Substitutions in an antibody Fv directed at a Micrococcales helix-turn-helix protein

The target was a helix-turn-helix protein from Micrococcales, possibly a single domain of a longer chain, with this sequence: MPEASADMRAIADQIKKAREAAGWSQHELADRAGVSRPSVARVEAGGDVNTVTLRKIAEALGLSLHVGSYEG

The site was largely helical and rich in charged side chains. A loop ending in S25 led into a helix bearing Q26, H27, E28, D31 and R32, and a second loop led through S36 into a helix bearing R37, P38 and R42.

The binder was an antibody Fv that began with these sequences: VH: QVQLVQSGAEVKKPGASVKVSCKASGYTFTSYYIHWVRQAPGQGLEWMGYINPRDGYTKYHQNFKDRVTMTRDTSISTAYMELSRLRSDDTAVYYCAREESYGGTEIGMGYWGQGTTVTVSS VL: DIVMSQSPSSLSASVGDRVTITCKSSQSLDDDGGIYIYLAWYQQKPGKSPKLLIYWASNRASGVPDRFSGSGSGTDFTLTISSLQPEDFATYYCQQDYYGITFGQGTKLEIK

Modelled complex:
């Protein structure tokens, strides 16, 4: 299996940064998003989660997900 | 040294409220979540909820959500749990406990208060 | 809630015995991509507050004697006391924090 892609790493970093700026543990983010604690840890490590889980985490942080072109 | 000291025993009538305090010392109060756990006589442990003392965020177990309020006063390093509309089956020892972490990840409740006995009788 | 079921509910043992207590969760407490297993064990003596013994299924908390060990994954977990001491007679609880927080009903360990 491939390691985290540059896109997944960027998403992981944005989520971790937003959570830390809010002053939340991974446990609190999980509770706010309505997901398991491992789901938050997995996303922040750059791992795969389903899109519903990723959206719930992002929304709890006030973030939105967008699909952009790789080539400008 | 880390210490959690709770308020004294309470006797209440059904329908009343009780507010239990938990004073923390020996660490930075706002850096660790506080949980509340109760234990009815001869029974097991029942998790009630937690509070993040930094900003006051709370998460309650569904069974207590309508009756429990957890607060804190950071100026005196004290957490509070208030349970309203008391019933006889709320008779229990109520504990506060500090959540521990290692490497930034939570591991469990490593420091506990001595417990506060609340007796609800008619 | 994730249900945590302990067995046995109680047992009697002698000093020096090897004791095993089990805990079963209603769903897996580890994740395929997760880093940790979200299970802890606590010891509670009569009239005292609980004490954290084991975290992440197998890690001993600070100050816990090495006769205490935890093992297991998925839904099945075990606490083992390798050579029972007089101070080990207590009630033991497992606890998950994978999703929410729930405790097992407890296992009372009595002197034979």
């Amino acid at each position: 299996m491939p390691e985290a892609s540059a896109d997944m790493r960027a998403i992981a970093d944005q989520i971790k940064k937003a959570r830390e700026a809010a002053g939340w543990s991974q446990h609190e983010l999980a509770d706010r998003a309505g997901v398991s604690r491992p789901s938050v840890a997995r996303v922040e490590a750059g791992g795969d989660v389903n899109t519903v889980t990723l959206r719930k985490i992002a929304e709890a942080l006030g973030l939105s997900l967008h699909v952009g072109s790789y080539e400008g | 040294q880390v210490q959690l000291v709770q308020s004294g025993a309470e006797v209440k009538k059904p329908g009343a409220s009780v507010k239990v305090s938990c004073k923390a010392s020996g660490y930075t109060f706002t850096s660790y979540y506080i949980h509340w756990v109760r234990q009815a006589p001869g029974q097991g442990l029942e998790w009630m909820g937690y509070i993040n003392p930094r900003d006051g965020y709370t998460k309650y177990h569904q069974n207590f959500k309508d009756r429990v309020t957890m607060t804190r006063d950071t100026s005196i390093s004290t957490a509070y749990m208030e349970l309203s509309r008391l019933r006889s089956d709320d008779t229990a020892v109520y504990y506060c406990a500090r959540e521990e972490s290692y490497g930034g990840t939570e591991i469990g409740m490593g420091y506990w208060g001595q417990g506060t006995t609340v007796t609800v009788s008619s | 809630d994730i249900v945590m079921s302990q067995s046995p509910s109680s047992l009697s043992a002698s000093v020096g015995d090897r004791v095993t207590i089990t805990c079963k969760s209603s769903q897996s407490l580890d994740d395929d991509g997760g880093i940790y297993i979200y299970l802890a064990w606590y010891q509670q003596k009569p009239g005292k507050s609980p004490k954290l013994l084991i975290y992440w299924a197998s890690n001993r908390a600070s100050g816990v004697p090495d006769r205490f060990s935890g093992s297991g994954s998925g839904t099945d977990f075990t606490l083992t006391i390798s050579s029972l001491q007089p101070e080990d007679f207590a009630t033991y609880y497992c606890q998950q924090d994978y999703y929410g927080i729930t405790f097992g009903q407890g296992t009372k360990l009595e002197i034979k």

Binder residues carry the prefix H: or L: for the heavy or light chain and are numbered sequentially along each chain, while target residues have no prefix. All structures and binding outcomes were computed, and none was measured. In the starting model, CDR-H1 and CDR-H2 covered the stretch from S25 to R32, CDR-H3 reached S25 and R37, and the light chain lay mainly around S36 to P38. In each round, a script chose substitutions to make in the running best.

Round 1 tested H:Y102L, with no appreciable change in predicted binding. Neither tyrosine nor leucine at this CDR-H3 position made steady contact with the target, which probably explained the tolerance. A salt bridge appeared between L:D32 and R42 without evident benefit, and the starting design was retained.

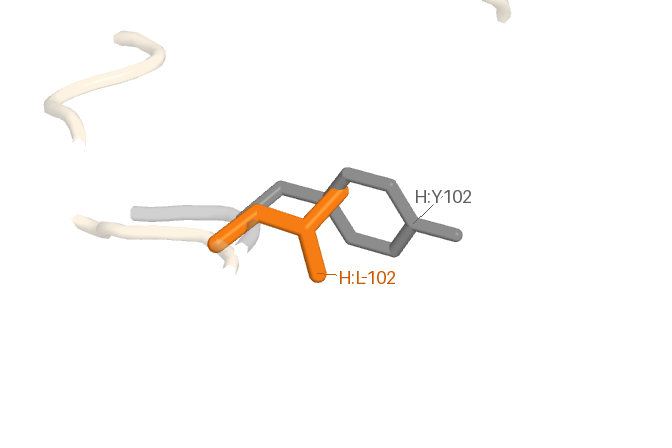
H:Y102L, with no target residue near enough to draw; close-ups show the old side chain in gray, the new one in orange and target residues in blue. Throughout, dashed lines are the polar contacts of just the one model drawn; only those that persist from model to model count as bonds in the text.

In round 2, the H:R54K variant was predicted to bind much as before. This CDR-H2 residue kept its positive charge and only grazed G23 in either form. Nearby, H:N52 gained a hydrogen bond to the G23 backbone, but the substitution was not kept.

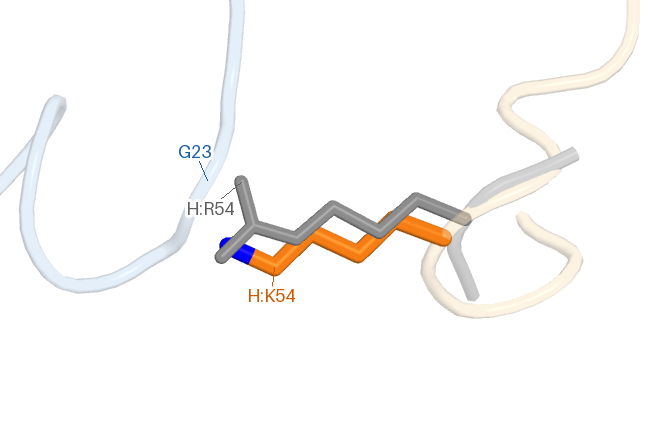
H:R54K beside target G23.

Round 3 swapped in L:D97S, and the modelled binder ended up stronger. The CDR-L3 aspartate had formed a salt bridge with R37, whereas serine hydrogen-bonded to it through both side chain and backbone. Elsewhere, H:R54 settled against G23 and H:G104 formed a backbone-to-backbone hydrogen bond with Q26, while H:E106 lost its bond to S25. The small neutral residue may have let both chains seat better, outweighing the lost charge pair. This variant became the running best.

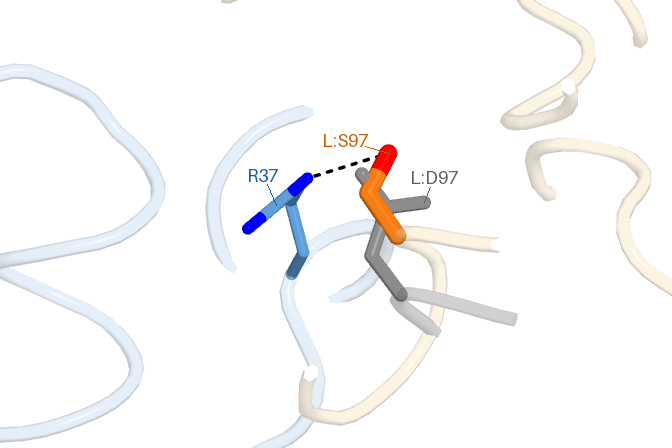
L:D97S beside target R37.

When round 4 put H:E99Y into the binder, predicted affinity fell. In the running best, this CDR-H3 glutamate lay against H27 and hydrogen-bonded to it, but tyrosine found no steady partner. Contacts between H:Y33 and H27 and between H:G104 and Q26 also disappeared. New ones, including a hydrogen bond from H:E106 to H27, apparently did not compensate, and glutamate was retained.

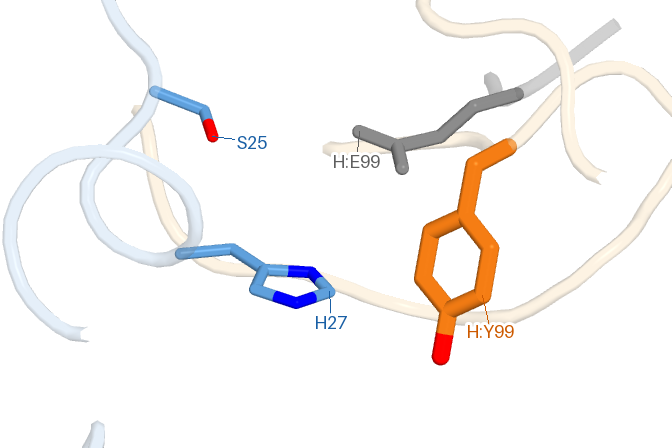
H:E99Y with target S25 and H27.

Computed binding after L:S97Q, in round 5, was sharply reduced. Serine had hydrogen-bonded to R37, but the variant could not be placed reliably on the target, leaving its contacts unknown. Since serine had also outperformed aspartate, limited room was a plausible explanation. Serine stayed.

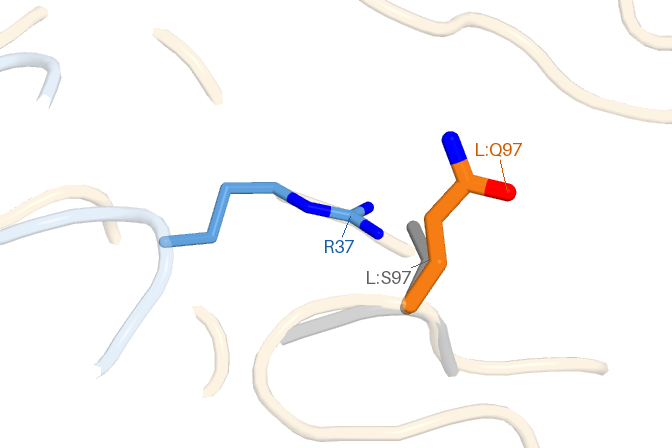
L:S97Q, laid onto the earlier design's pose, with target R37.

Round 6 introduced H:T105V: a better binder, by prediction. The CDR-H3 threonine had hydrogen-bonded to Q26, and valine, which has a methyl group in place of the hydroxyl, rested against the same residue. A hydroxyl must give up bonds to water to make one at an interface, so nonpolar contact may have been the better exchange here. The substitution joined L:S97 in the running best.

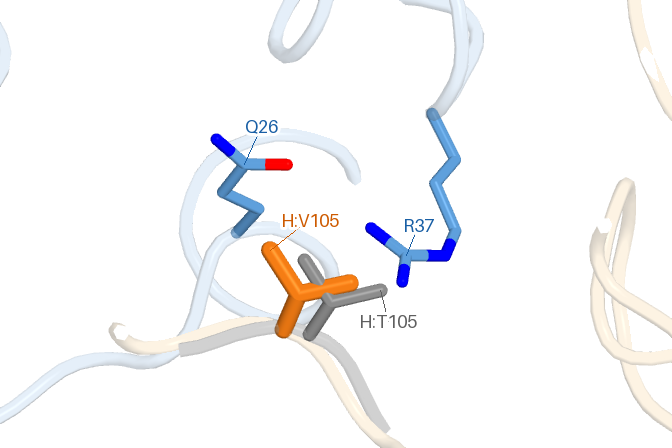
H:T105V with target Q26 and R37.

In round 7, the variant combining H:Y57K and L:Y38F was predicted to bind far more weakly. H:Y57 in CDR-H2 had lain across E28, D31 and R32, and L:Y38 in CDR-L1 against R37. No dependable arrangement of the complex emerged, and this round alone could not divide the loss between the two substitutions. Both were discarded.

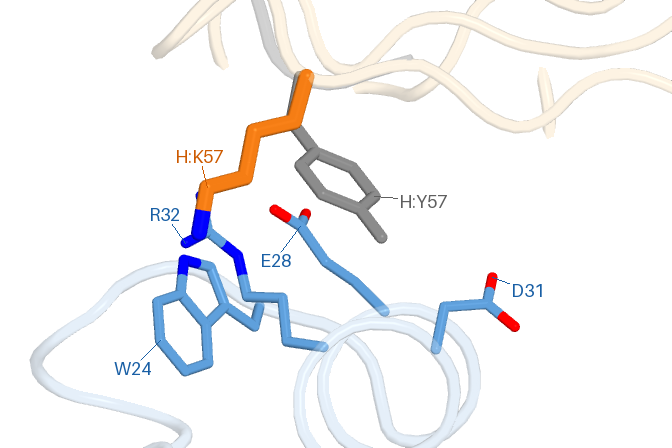
H:Y57K, laid onto the earlier design's pose, with target W24, E28, D31 and R32.

With L:G100S swapped in for round 8, the modelled Fv bound about as well as the running best. Glycine at this CDR-L3 position had no steady target contact, and serine merely brushed R37, apparently too lightly to matter. Glycine remained.

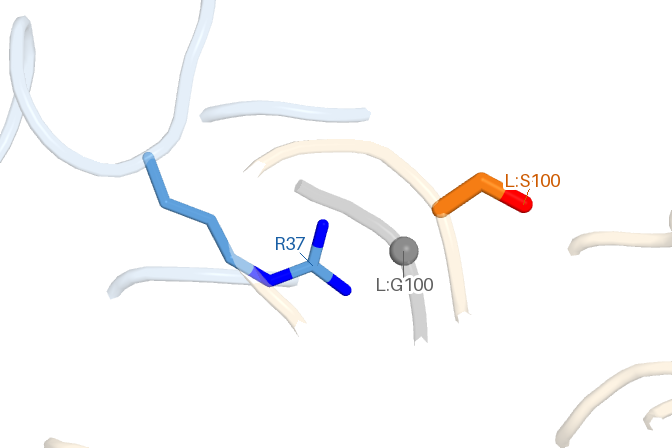
L:G100S near target R37.

When H:Y57S entered the binder in round 9, predicted affinity fell steeply. The ring that had spanned E28, D31 and R32 was gone, and the binding orientation again became uncertain. Replacing this tyrosine was thus sufficient for a large loss, suggesting that neither serine nor lysine could reproduce its broad, flat surface. Tyrosine was kept.

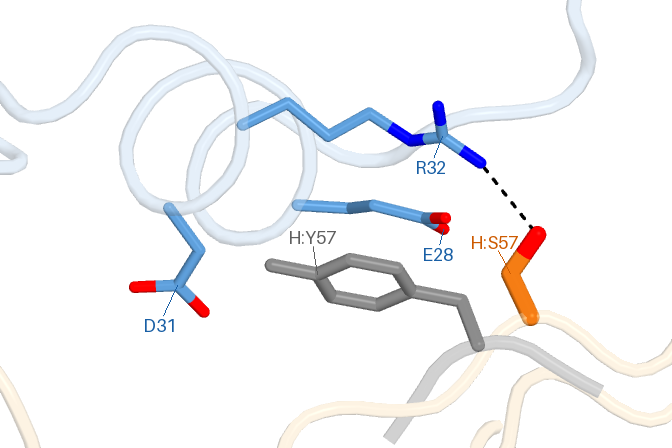
H:Y57S with target E28, D31 and R32.

Expected binding after H:R54N and L:Y38D, paired in round 10, was reduced. Asparagine lost the arginine's contact with G23, while aspartate replaced the tyrosine's packing against R37 with a salt bridge. Although H:E106 gained hydrogen bonds to S25 and H27, the histidine lost its packing with H:Y33 and H:Y50 and its bond to H:E99. Neither substitution could be blamed alone, but a new charge pair did not ensure improvement, and both were dropped.

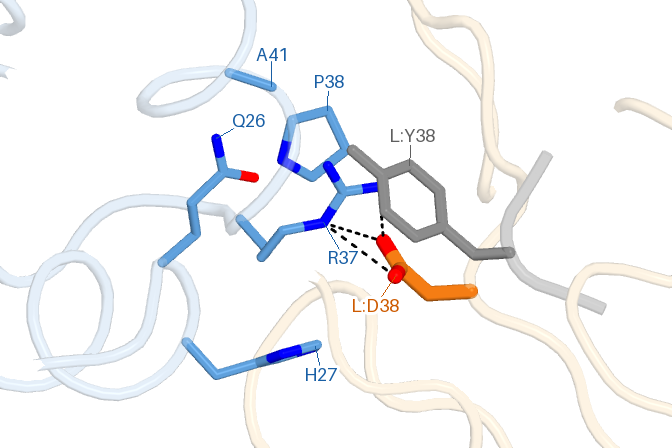
L:Y38D with target Q26, H27, R37, P38 and A41.

Round 11 tested H:E99D: a far worse binder in the prediction. Aspartate preserved the charge but, being one methylene shorter, apparently could not reach H27 as glutamate had, and made no steady contact. Together with the tyrosine result, this suggested a need for a precisely placed hydrogen-bonding group. Glutamate again stayed.

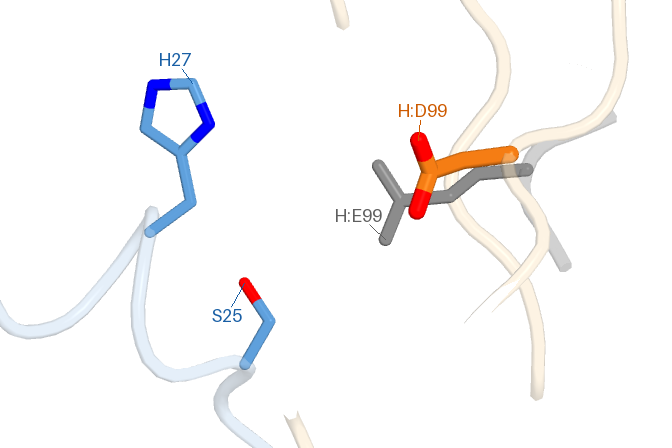
H:E99D with target S25 and H27.

All told, the H:Y33K variant of round 12 was computed to bind much more weakly. The CDR-H1 tyrosine had hydrogen-bonded to E28 and to both the backbone and side chain of S25, while fitting against S25, H27 and E28. Lysine kept only the packing with E28, and H:Y50, H:Y57 and H:E99 each lost a contact. A positive charge near E28 seemed a poor replacement for the ring and hydroxyl, and it was rejected.

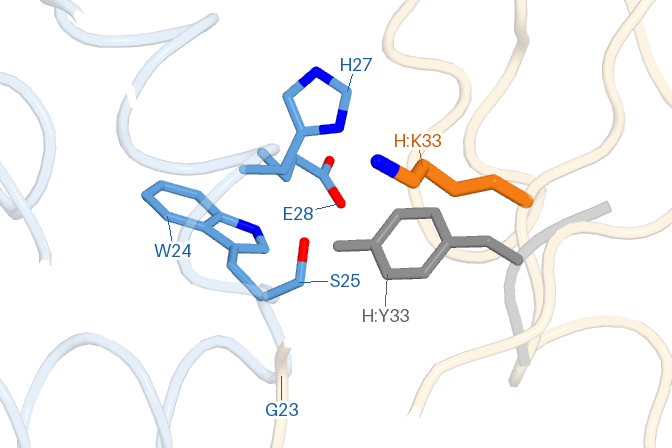
H:Y33K with target G23, W24, S25, H27 and E28.

Round 13 swapped in L:Y98F, and predicted binding ended up level with the running best. Both rings lay against P38, implying that the hydroxyl of this CDR-L3 tyrosine contributed little. The substitution was not carried forward.

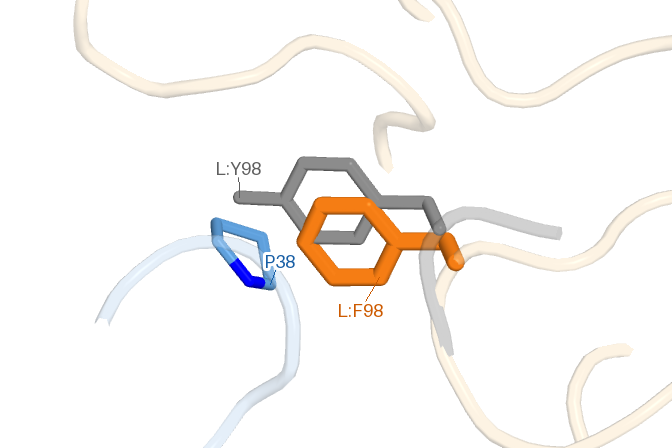
L:Y98F beside target P38.

When round 14 placed H:Y50L in CDR-H2, modelled affinity held. Tyrosine had leaned on H27 and hydrogen-bonded to D31, whereas leucine only skimmed H27. However, D31 gained a hydrogen bond from H:Y57 and a salt bridge with H:K59, and H:R54 bonded to the A21 backbone, so neighbours may have made up the loss. The running best was unchanged.

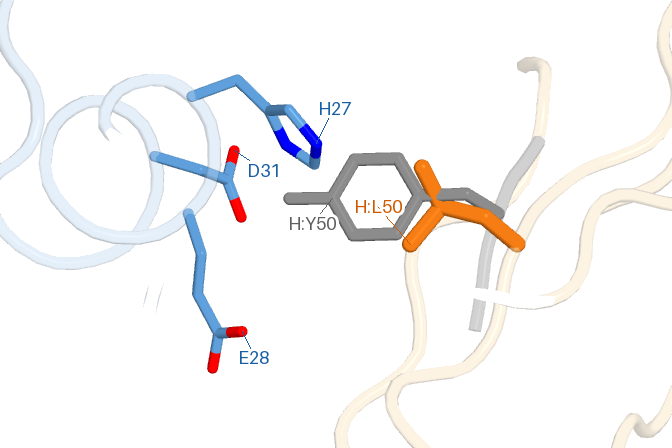
H:Y50L with target H27, E28 and D31.

Predicted binding after H:N52R, in round 15, was greatly reduced. The CDR-H2 asparagine had hydrogen-bonded to E28, and the variant yielded no trustworthy model of the complex. Arginine could in principle pair with glutamate, but it may have been too large for a space shared with H:Y33 and H:Y57. Asparagine was retained.

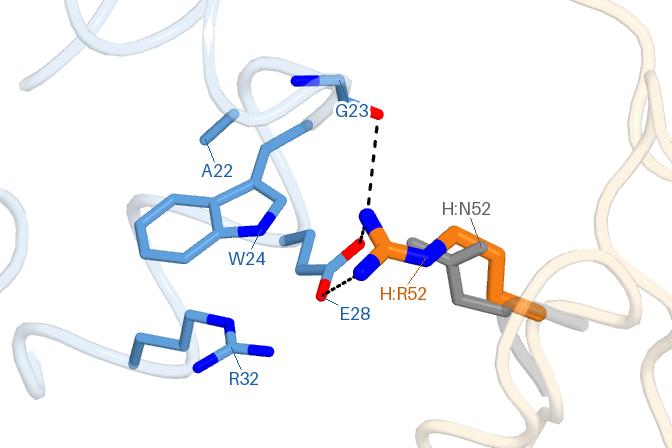
H:N52R with target A22, G23, W24, E28 and R32.

Round 16 combined H:E106F and L:I37T, giving a better predicted binder. By then, the CDR-H3 glutamate only grazed H27 and R37, and phenylalanine grazed H27 alone. The CDR-L1 residue made no steady contact in either form. Elsewhere, R37 gained a salt bridge with L:D31 and a hydrogen bond from L:Y38, and lost its bond to the L:S97 backbone. Removing a competing negative charge might have redirected R37, but the direct contacts did not explain the gain, and neither substitution was tested alone. Both were carried forward.

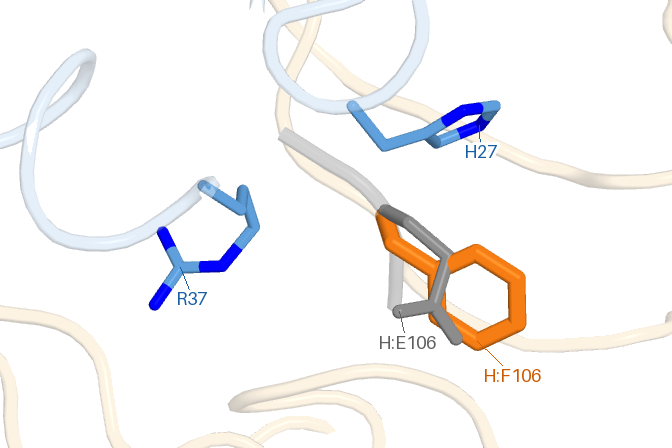
H:E106F with target H27 and R37.

In round 17, the L:Y99F variant was expected to bind about as strongly as the running best. Either ring at this CDR-L3 position rested against S36, so the hydroxyl appeared dispensable. Tyrosine was left in place.

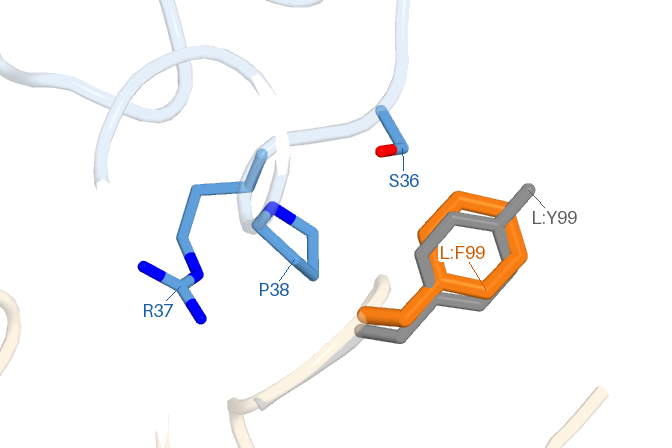
L:Y99F with target S36, R37 and P38.

The best design overall came from round 16 and carried L:D97S, H:T105V, H:E106F and L:I37T. It was predicted to bind far better than the start, although its modelled interface was only moderately certain. Its sequences were: VH: QVQLVQSGAEVKKPGASVKVSCKASGYTFTSYYIHWVRQAPGQGLEWMGYINPRDGYTKYHQNFKDRVTMTRDTSISTAYMELSRLRSDDTAVYYCAREESYGGVFIGMGYWGQGTTVTVSS VL: DIVMSQSPSSLSASVGDRVTITCKSSQSLDDDGGIYTYLAWYQQKPGKSPKLLIYWASNRASGVPDRFSGSGSGTDFTLTISSLQPEDFATYYCQQSYYGITFGQGTKLEIK

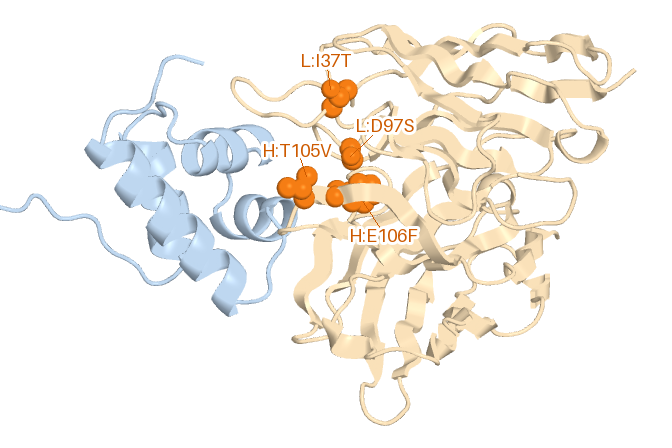
The final complex, with the target in pale blue, the binder in pale orange and side chains that differ from the start as orange spheres.

Against the stretch from S25 to R32, the predictions favored side chains that combined close fit with well-placed hydrogen bonds. The interface depended most clearly on tyrosine at H:33 for S25, H27 and E28, tyrosine at H:57 across E28, D31 and R32, a compact asparagine at H:52 for E28, and the full length of glutamate at H:99 for H27. Valine was preferred to threonine at H:105, and a small polar serine to aspartate or glutamine at L:97, although neither was among the final model's main contacts. In that model R37 was held by L:D31, L:Y38 and the L:Y98 backbone, and H:F106 and L:T37 had been favored as a pair. Either tyrosine or phenylalanine served at L:98 and L:99, while H:50, H:54, H:102 and L:100 each tolerated the single substitution tried. The predictions argued against replacing the rings at H:33 and H:57, shortening or enlarging H:E99, putting long side chains at H:52 or L:97, and adding a charge merely because an opposite one lay nearby on the target.